Side-chain changes in a minibinder for a Bacillus sigma-70 region 4 protein

The target is an RNA polymerase sigma-70 region 4 domain-containing protein from Bacillus, or possibly one domain of it. The site is mostly helical, with some loop residues, and faces helices 2 and 4 of a 94-residue minibinder.

Target sequence: MEQLLLKDLAQEIDMLKIQIRDLEIEHKFLMKNMTMNAPKFNGVVDYTKERVQGGEIPLDLVDIYTRHNKIAGKINVLTEMVQEKQQVMNQVKDVMASMKDLEKRIMYYRDVKGMNLKQIAVLLNYSHSHIRRVSSKMKRCDMKNMVH

Starting binder: SRIERLYLPVLNAKTGDEYMAAFKEFFLYLYDAVDYTDDLYELLAQLQYFKRLSEEKKAESSGQQRIMAEITISFLSWYIFRVKTRIEEKEAAQ

In silico complex, binder last:
């Protein structure tokens, strides 16, 4: 179950990275063609930007910069999504590792130190019911060396 | 170095026409340099240095000169990102 979730997250991350690569290709095309596409069209005027007054910055540079910013903005969003999904994936891995570590610690204190599950719960700072659930889910451990 | 000789006219351009000519030459060179340079760490260090110079120019400038520095910083940030990505790809392939 948890391994299927990790596979799904990894595939989603891979698909986002493919979209980022597609945008990088688009940016290469923008740069490759910038001398060919001197725009005769004034681009969209963005009121949130300081305007070029028409005397100092060539209009074709404004169009190139506008397209560049759109591509960079899309990559920023996709990168943020990748980072969020990576964090979720790391949290799932940490939970899985923590559960395996907890099983090993329960086995050690029970089998080597001879503690009961209530004592182990107090020592490890878990509820008695949680330690019972984890202990009951452990594959049959080798009990023959402990009891008679 | 050749990359510095191409960058300096971008930094020091006095007019929009001078800037556009220098911009095209430098950033088209960078387009190829990211894909074909053998020493990606040297290229990264150079681009980061140029970005700091352009940030200093922006801080000291107003009007057109400030806008040109802002554009330069934005494109340098893009190529820094591209170089870092390529470094990560090479390290993952080891």
């Amino acid at each position: 179950m948890e391994q299927l979730l990790l596979k799904d997250l990894a595939q989603e991350i891979d698909m986002l990275k493919i979209q980022i690569r597609d945008l990088e290709i688009e940016h290469k095309f923008l740069m490759k063609n910038m001398t060919m596409n001197a725009p005769k069209f004034n681009g969209v005027v963005d009121y949130t930007k300081e305007r070029v007054q028409g005397g100092e910055i060539p209009l074709d540079l404004v169009d190139i910069y506008t397209r560049h910013n759109k591509i960079a903005g899309k990559i920023n969003v996709l990168t943020e999504m990748v980072q969020e999904k990576q964090q979720v994936m790391n949290q799932v891995k940490d939970v899985m590792a923590s559960m395996k570590d907890l099983e090993k610690r329960i086995m050690y204190y029970r089998d080597v130190k001879g503690m009961n599950l209530k004592q182990i719960a107090v020592l490890l700072n878990y509820s008695h019911s949680h330690i019972r659930r984890v202990s009951s889910k452990m594959k049959r451990c080798d009990m023959k060396n402990m009891v008679h | 170095s050749r990359i510095e000789r191409l960058y300096l006219p971008v930094l020091n351009a006095k007019t929009g026409d001078e800037y556009m000519a220098a911009f095209k030459e430098f950033f088209l060179y960078l387009y190829d340099a990211v894909d074909y340079t053998d020493d990606l760490y040297e290229l990264l260090a150079q681009l980061q240095y140029f970005k700091r110079l352009s940030e200093e120019k922006k801080a000291e400038s107003s009007g057109q000169q400030r806008i040109m520095a802002e554009i330069t910083i934005s494109f340098l940030s893009w190529y820094i990102f591209r170089v870092k990505t390529r470094i990560e790809e090479k390290e993952a392939a080891q």

All structures and outcomes here come from computation, not experiment. Every mutation is in the binder, and each mutant is made from and compared with the baseline, the best design so far.

Q: Asp35, in helix 2, forms a salt bridge with target Lys28. Is predicted binding enhanced by Asp35Glu?

A: No, essentially unaltered, and Asp35 stays. The longer glutamate finds no steady partner, which suggests that this salt bridge contributes little.

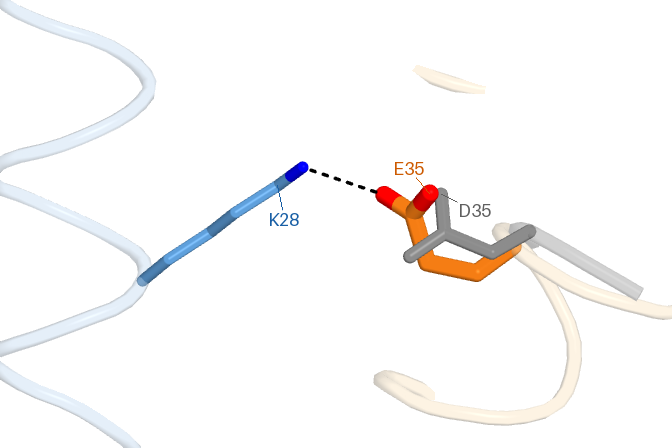
Asp35Glu beside target Lys28, with the old side chain gray, the new one orange and the target blue. Each close-up shows one of several predicted models, with close polar atoms joined by dashes; some don't hold up in repeat predictions, and the text doesn't count them.

Q: Phe75, in helix 4, rests against target Met31, Tyr65 and His68. Is Phe75Val modelled as a tighter or a looser binder than the baseline?

A: Far looser in the model, with no reliable bound arrangement. Valine is probably too short to fill the ring's space.

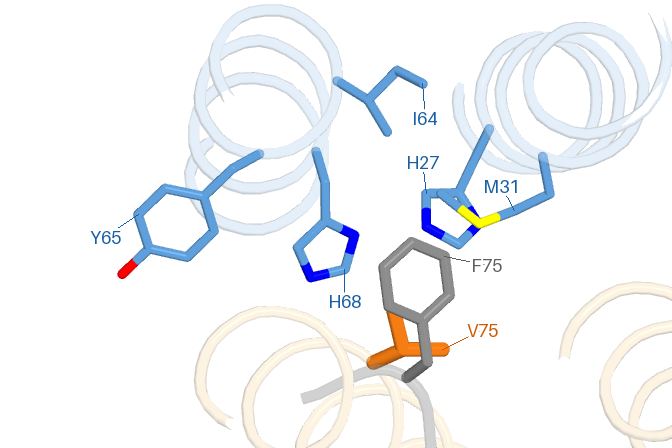
Phe75Val among target His27, Met31, Ile64, Tyr65 and His68.

Q: Does Asp35Val, which removes the charge paired with target Lys28, improve complementarity?

A: No, predicted binding worsens. Val35 makes no lasting contact. Binder Phe27, Leu28 and Trp78 pick up target Met31, Lys32 and Asn76 respectively, while binder Phe81 leaves target Ile75. Since glutamate loses the bridge harmlessly, the cost may lie in the missing negative charge or valine's poor fit to a helix.

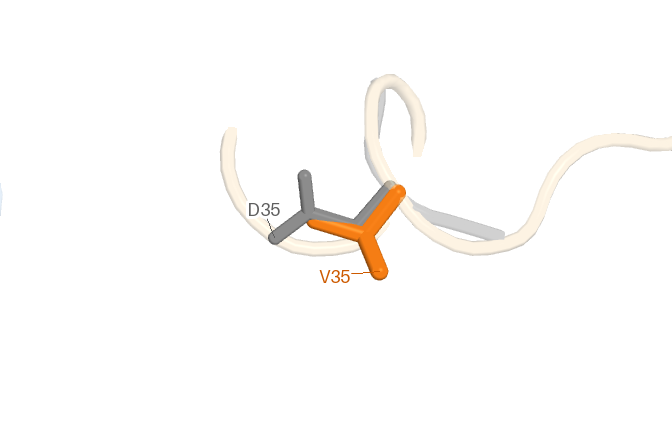
Asp35Val, with the old binder laid onto the new pose and no target residue near enough to draw.

Q: Would Phe75Arg, replacing the ring against target Met31, Tyr65 and His68, tighten or loosen the predicted grip?

A: Loosen it greatly, with no dependable complex predicted. Arginine has length, but burying its charge here is probably costly.

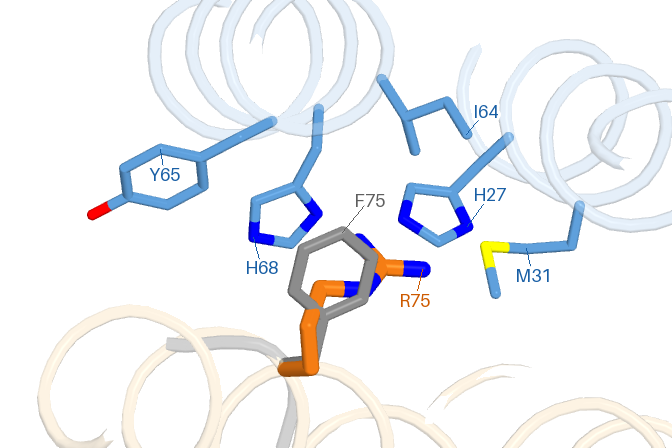
Phe75Arg laid onto the earlier pose, with target His27, Met31, Ile64, Tyr65 and His68.

Q: Arg82, in helix 4, lies against target Glu24 and forms a salt bridge with it, close to target Lys28. Does Arg82Phe favor or disfavor binding?

A: It favors predicted binding and joins the baseline. Phe82 still touches target Glu24, and binder Phe75 gains target His27. Nonpolar packing and relief from repulsion by target Lys28 may outweigh the lost bridge.

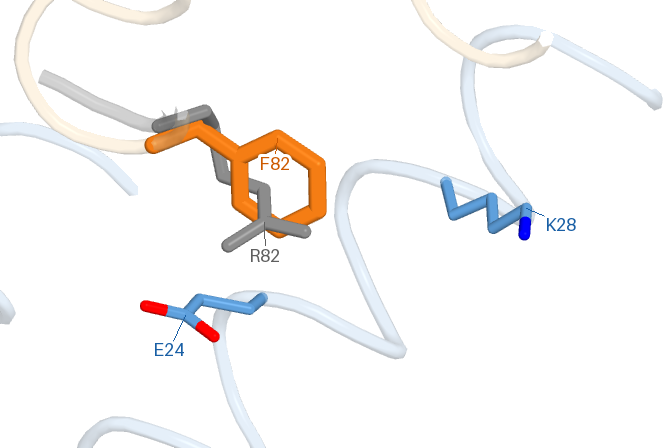
Arg82Phe with target Glu24 and Lys28.

Q: Ser74, in helix 4, touches target Tyr65 and hydrogen-bonds to target His68. Is Ser74Trp a weaker or stronger partner?

A: Much weaker, by prediction, and its placement is uncertain. Tryptophan removes the hydroxyl and probably crowds a snug spot.

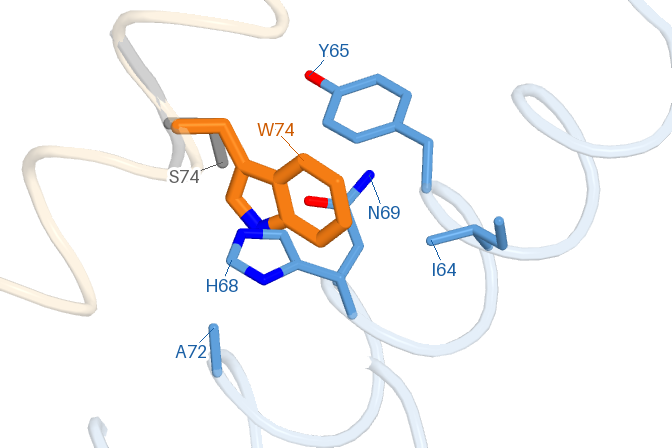
Ser74Trp laid onto the earlier pose, with target Ile64, Tyr65, His68, Asn69 and Ala72.

Q: Phe23, in helix 2, nestles against target Met31, Met34 and Leu61. Is computed binding enhanced by Phe23Met?

A: No, sharply diminished, with no convincing model of the complex. Methionine is also hydrophobic, so the ring's shape and rigidity seem to matter.

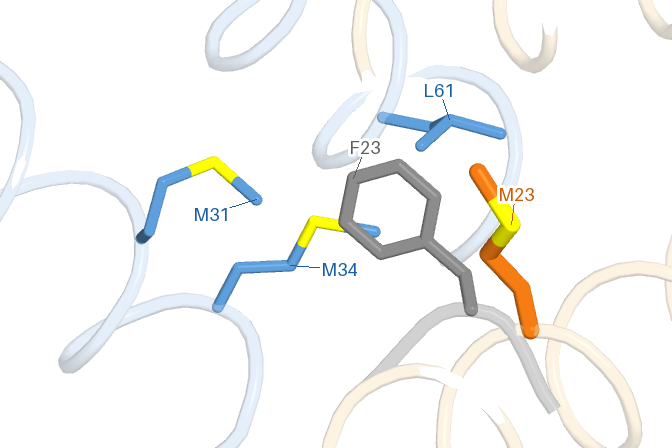
Phe23Met with target Met31, Met34 and Leu61.

Q: Phe23Val shortens that same side chain facing target Met31, Met34 and Leu61. Is it a tighter or a looser binder?

A: Far looser, as modelled. Val23 only grazes target Met34, and binder Phe75 loses target Tyr65. Binder Met20 reaches target Asp60 and binder Phe81 reaches target Thr79, apparently too little to offset an underfilled patch.

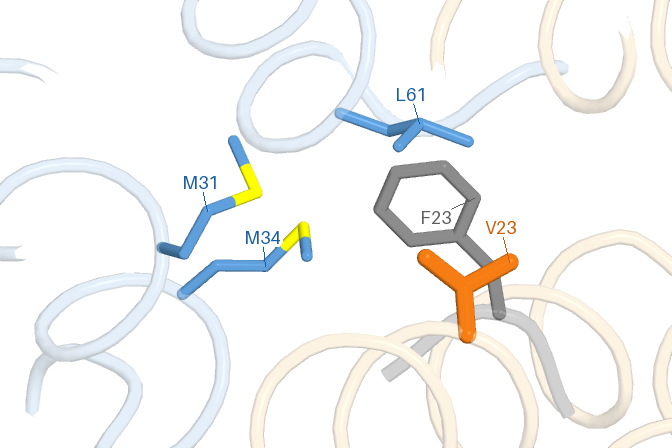
Phe23Val with target Met31, Met34 and Leu61.

Q: Gln64, in helix 4, hydrogen-bonds to the backbone of Glu56 and touches Ile57, both in a target loop. Does Gln64Thr improve complementarity?

A: No, predicted binding is about unchanged, and Gln64 stays. Threonine keeps target Ile57 but drops the hydrogen bond, which is presumably worth little.

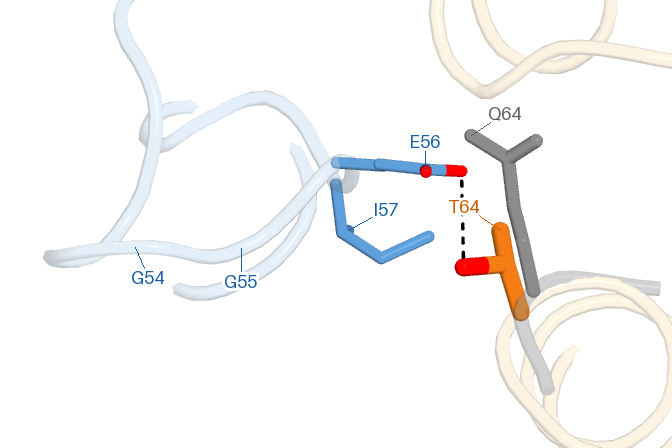
Gln64Thr with target Gly54, Gly55, Glu56 and Ile57.

Q: Phe81, in helix 4, leans on target Ile75. Would Phe81Lys tighten or loosen the grip?

A: It is expected to loosen it severely, and no trustworthy pose emerges. A positive charge probably suits this nonpolar surface poorly.

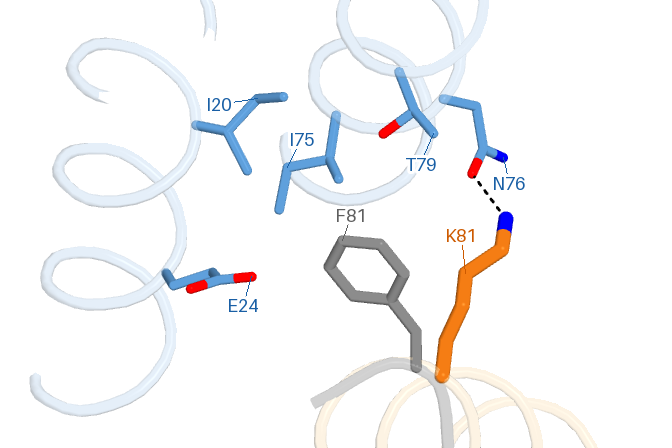
Phe81Lys with target Ile20, Glu24, Ile75, Asn76 and Thr79.

Q: Tyr31, in helix 2, covers target His27, Lys28 and Met31 and hydrogen-bonds to the histidine. Does Tyr31Arg favor or disfavor binding?

A: It strongly disfavors predicted binding, leaving the docking unresolved. Losing the ring and bringing positive charge near target Lys28 are both plausible causes.

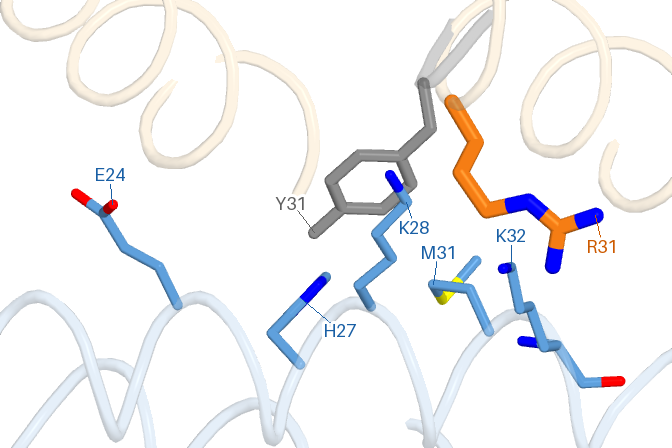
Tyr31Arg laid onto the earlier pose, with target Glu24, His27, Lys28, Met31 and Lys32.

Q: Glu70, in helix 4, just brushes target Tyr65. Is Glu70Ile predicted to be a weaker or stronger partner?

A: Apparently neither, so Glu70 remains. Isoleucine touches that tyrosine just as lightly, probably sitting too far out to add packing.

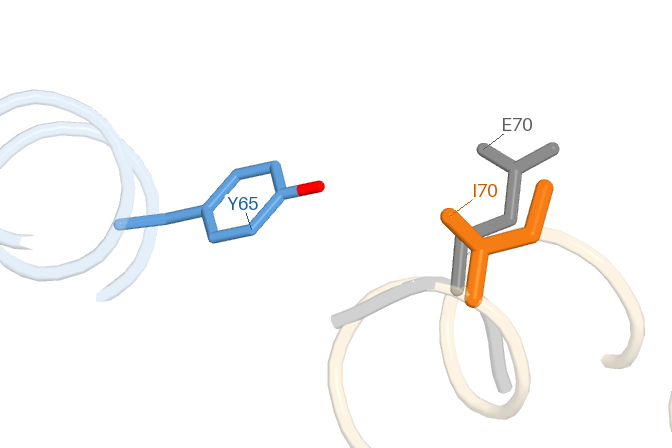
Glu70Ile beside target Tyr65.

Q: Trp78, in helix 4, spans target Glu24, His27, His68, Ile71, Ala72 and Ile75, hydrogen-bonding to His27. Is binding enhanced by Trp78Thr?

A: Yes, predicted binding is enhanced, and this becomes the baseline. Thr78 keeps only target His27 and His68, but binder Tyr79 gains target His27, and binder Phe82 gains target His27 and Ile75. Removing the bulky ring may let its neighbors settle closer.

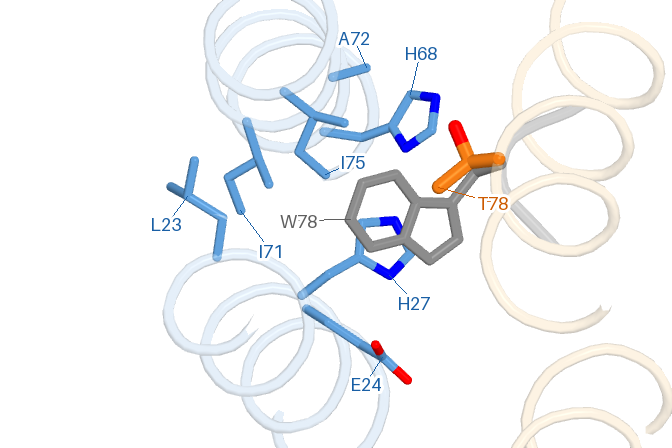
Trp78Thr with target Leu23, Glu24, His27, His68, Ile71, Ala72 and Ile75.

Q: Phe75 now sits among target His27, Met31, Tyr65 and His68. Is Phe75Gln a tighter or a looser binder than the baseline?

A: Far looser, by computation, with no well-defined complex. Like valine and arginine, the polar amide seems unable to replace a flat, nonpolar ring.

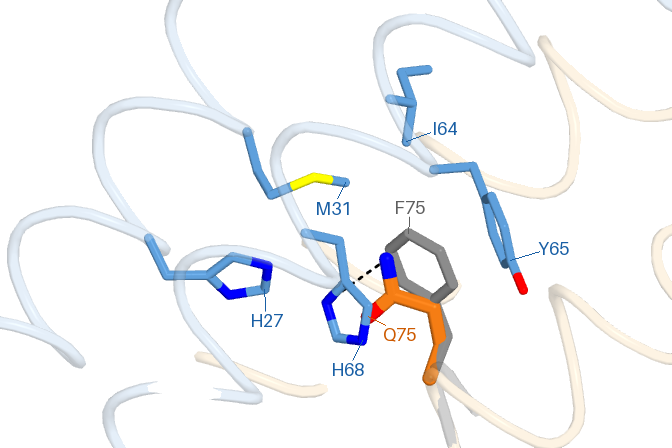
Phe75Gln with target His27, Met31, Ile64, Tyr65 and His68.

Q: Lys24, in helix 2, touches target Met34 and forms a salt bridge with target Asp60. Does Lys24Thr improve complementarity?

A: No, modelled binding is much the same, and Lys24 stays. Threonine retains target Met34, while binder Met68 gains target Ile57. The lost bridge seems minor or compensated.

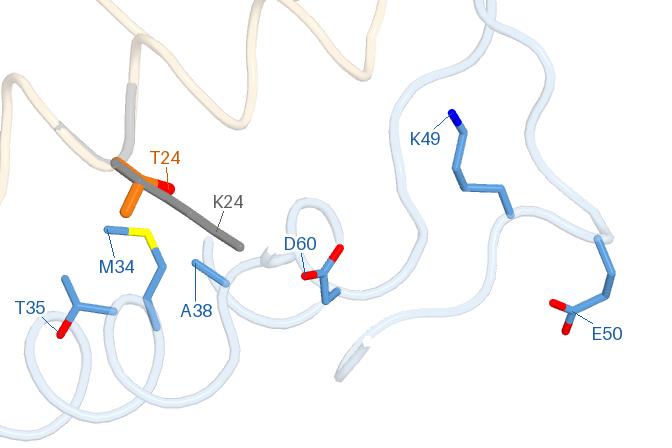
Lys24Thr with target Met34, Thr35, Ala38, Lys49, Glu50 and Asp60.

Q: Asp17, in helix 2, skims target Pro58. Would Asp17Lys tighten or loosen the predicted grip?

A: Neither, likely, so the baseline holds. Lysine has no steady target contact, which may explain why reversing the charge matters so little.

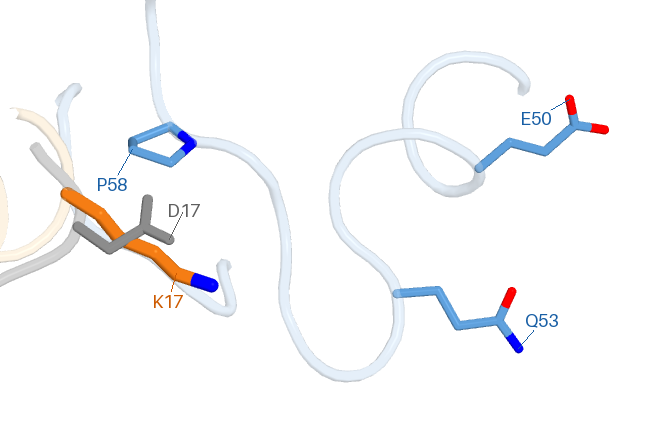
Asp17Lys with target Glu50, Gln53 and Pro58.

Q: Phe81 now contacts target Ile20 and Ile75. Does Phe81Thr favor or disfavor computed binding?

A: It does neither appreciably, and Phe81 stays. Threonine hardly reaches target Ile75 and Thr79. Binder Leu28 gains target Met31, binder Thr78 loses target His27, and binder Asp35 nears the like-charged target Glu24. The ring seems dispensable, pointing to charge as lysine's problem, although that mutant has a different baseline.

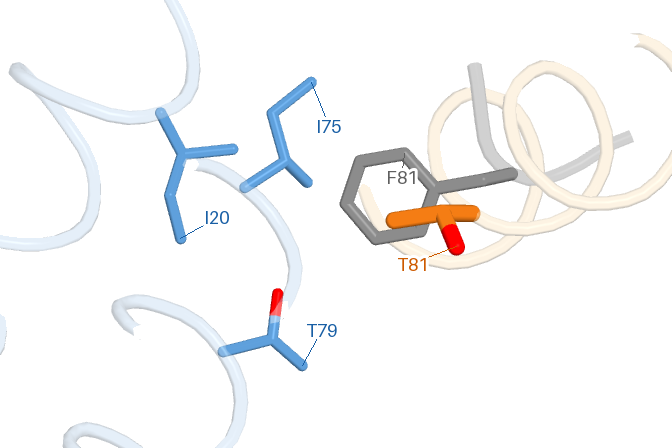
Phe81Thr with target Ile20, Ile75 and Thr79.

Q: Leu28, in helix 2, rests on target Lys32. Is Leu28Gly a weaker or stronger partner?

A: Stronger, it appears from the prediction, and the mutation is kept. Gly28 only brushes target Met34 and Thr35, while binder Tyr31 gains target Lys32. The freed space may help that ring settle, though the contacts do not fully explain a gain from glycine, which usually destabilizes helices.

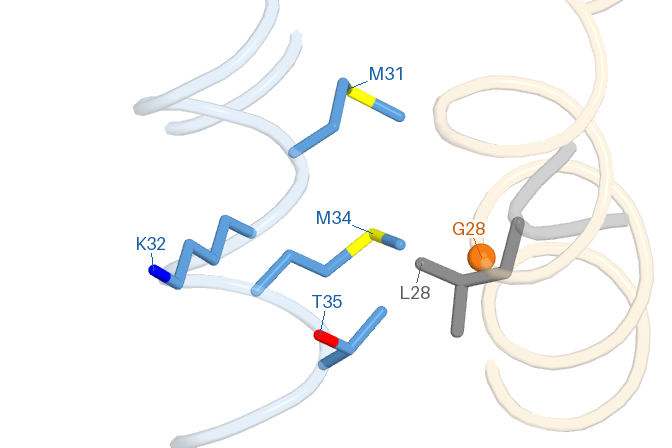
Leu28Gly with target Met31, Lys32, Met34 and Thr35.

The best design combines Arg82Phe, Trp78Thr and Leu28Gly. It ranks far above the start, and its interface is predicted with confidence.

Final binder: SRIERLYLPVLNAKTGDEYMAAFKEFFGYLYDAVDYTDDLYELLAQLQYFKRLSEEKKAESSGQQRIMAEITISFLSTYIFFVKTRIEEKEAAQ

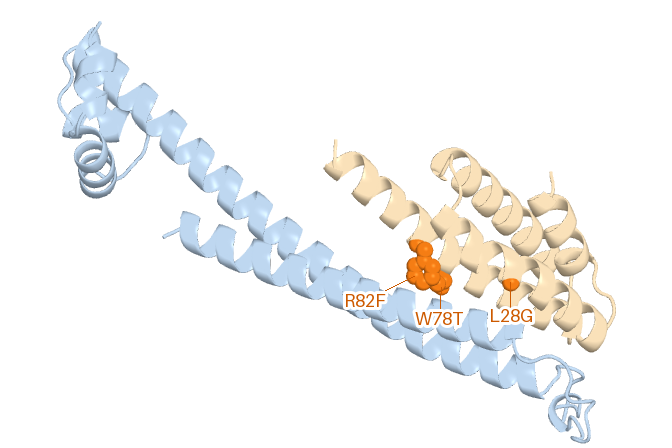
The whole final complex, with the target pale blue, the binder pale orange and side chains that differ from the start as orange spheres.

The predictions favor an interface carried by binder Phe23, Tyr31 and Phe75, aromatic rings gathered around target Met31. Phe23 also covers target Met34 and Leu61, Tyr31 lies along target Lys28 and Lys32, and Phe75 reaches target His27, Ile64, Tyr65 and His68. Every replacement tried for these rings, all of them nonaromatic, fares far worse.

Around that core, the models prefer small side chains at binder positions 28, 74 and 78 (glycine, serine and threonine) and phenylalanine over arginine at 82. Binder positions 17, 24, 64 and 70 tolerate the changes tried, 35 accepts either acidic residue, and 81 accepts threonine alongside Thr78. The predictions advise against losing a core ring, or placing tryptophan at 74, valine at 35, arginine at 31 or 75, or lysine at 81.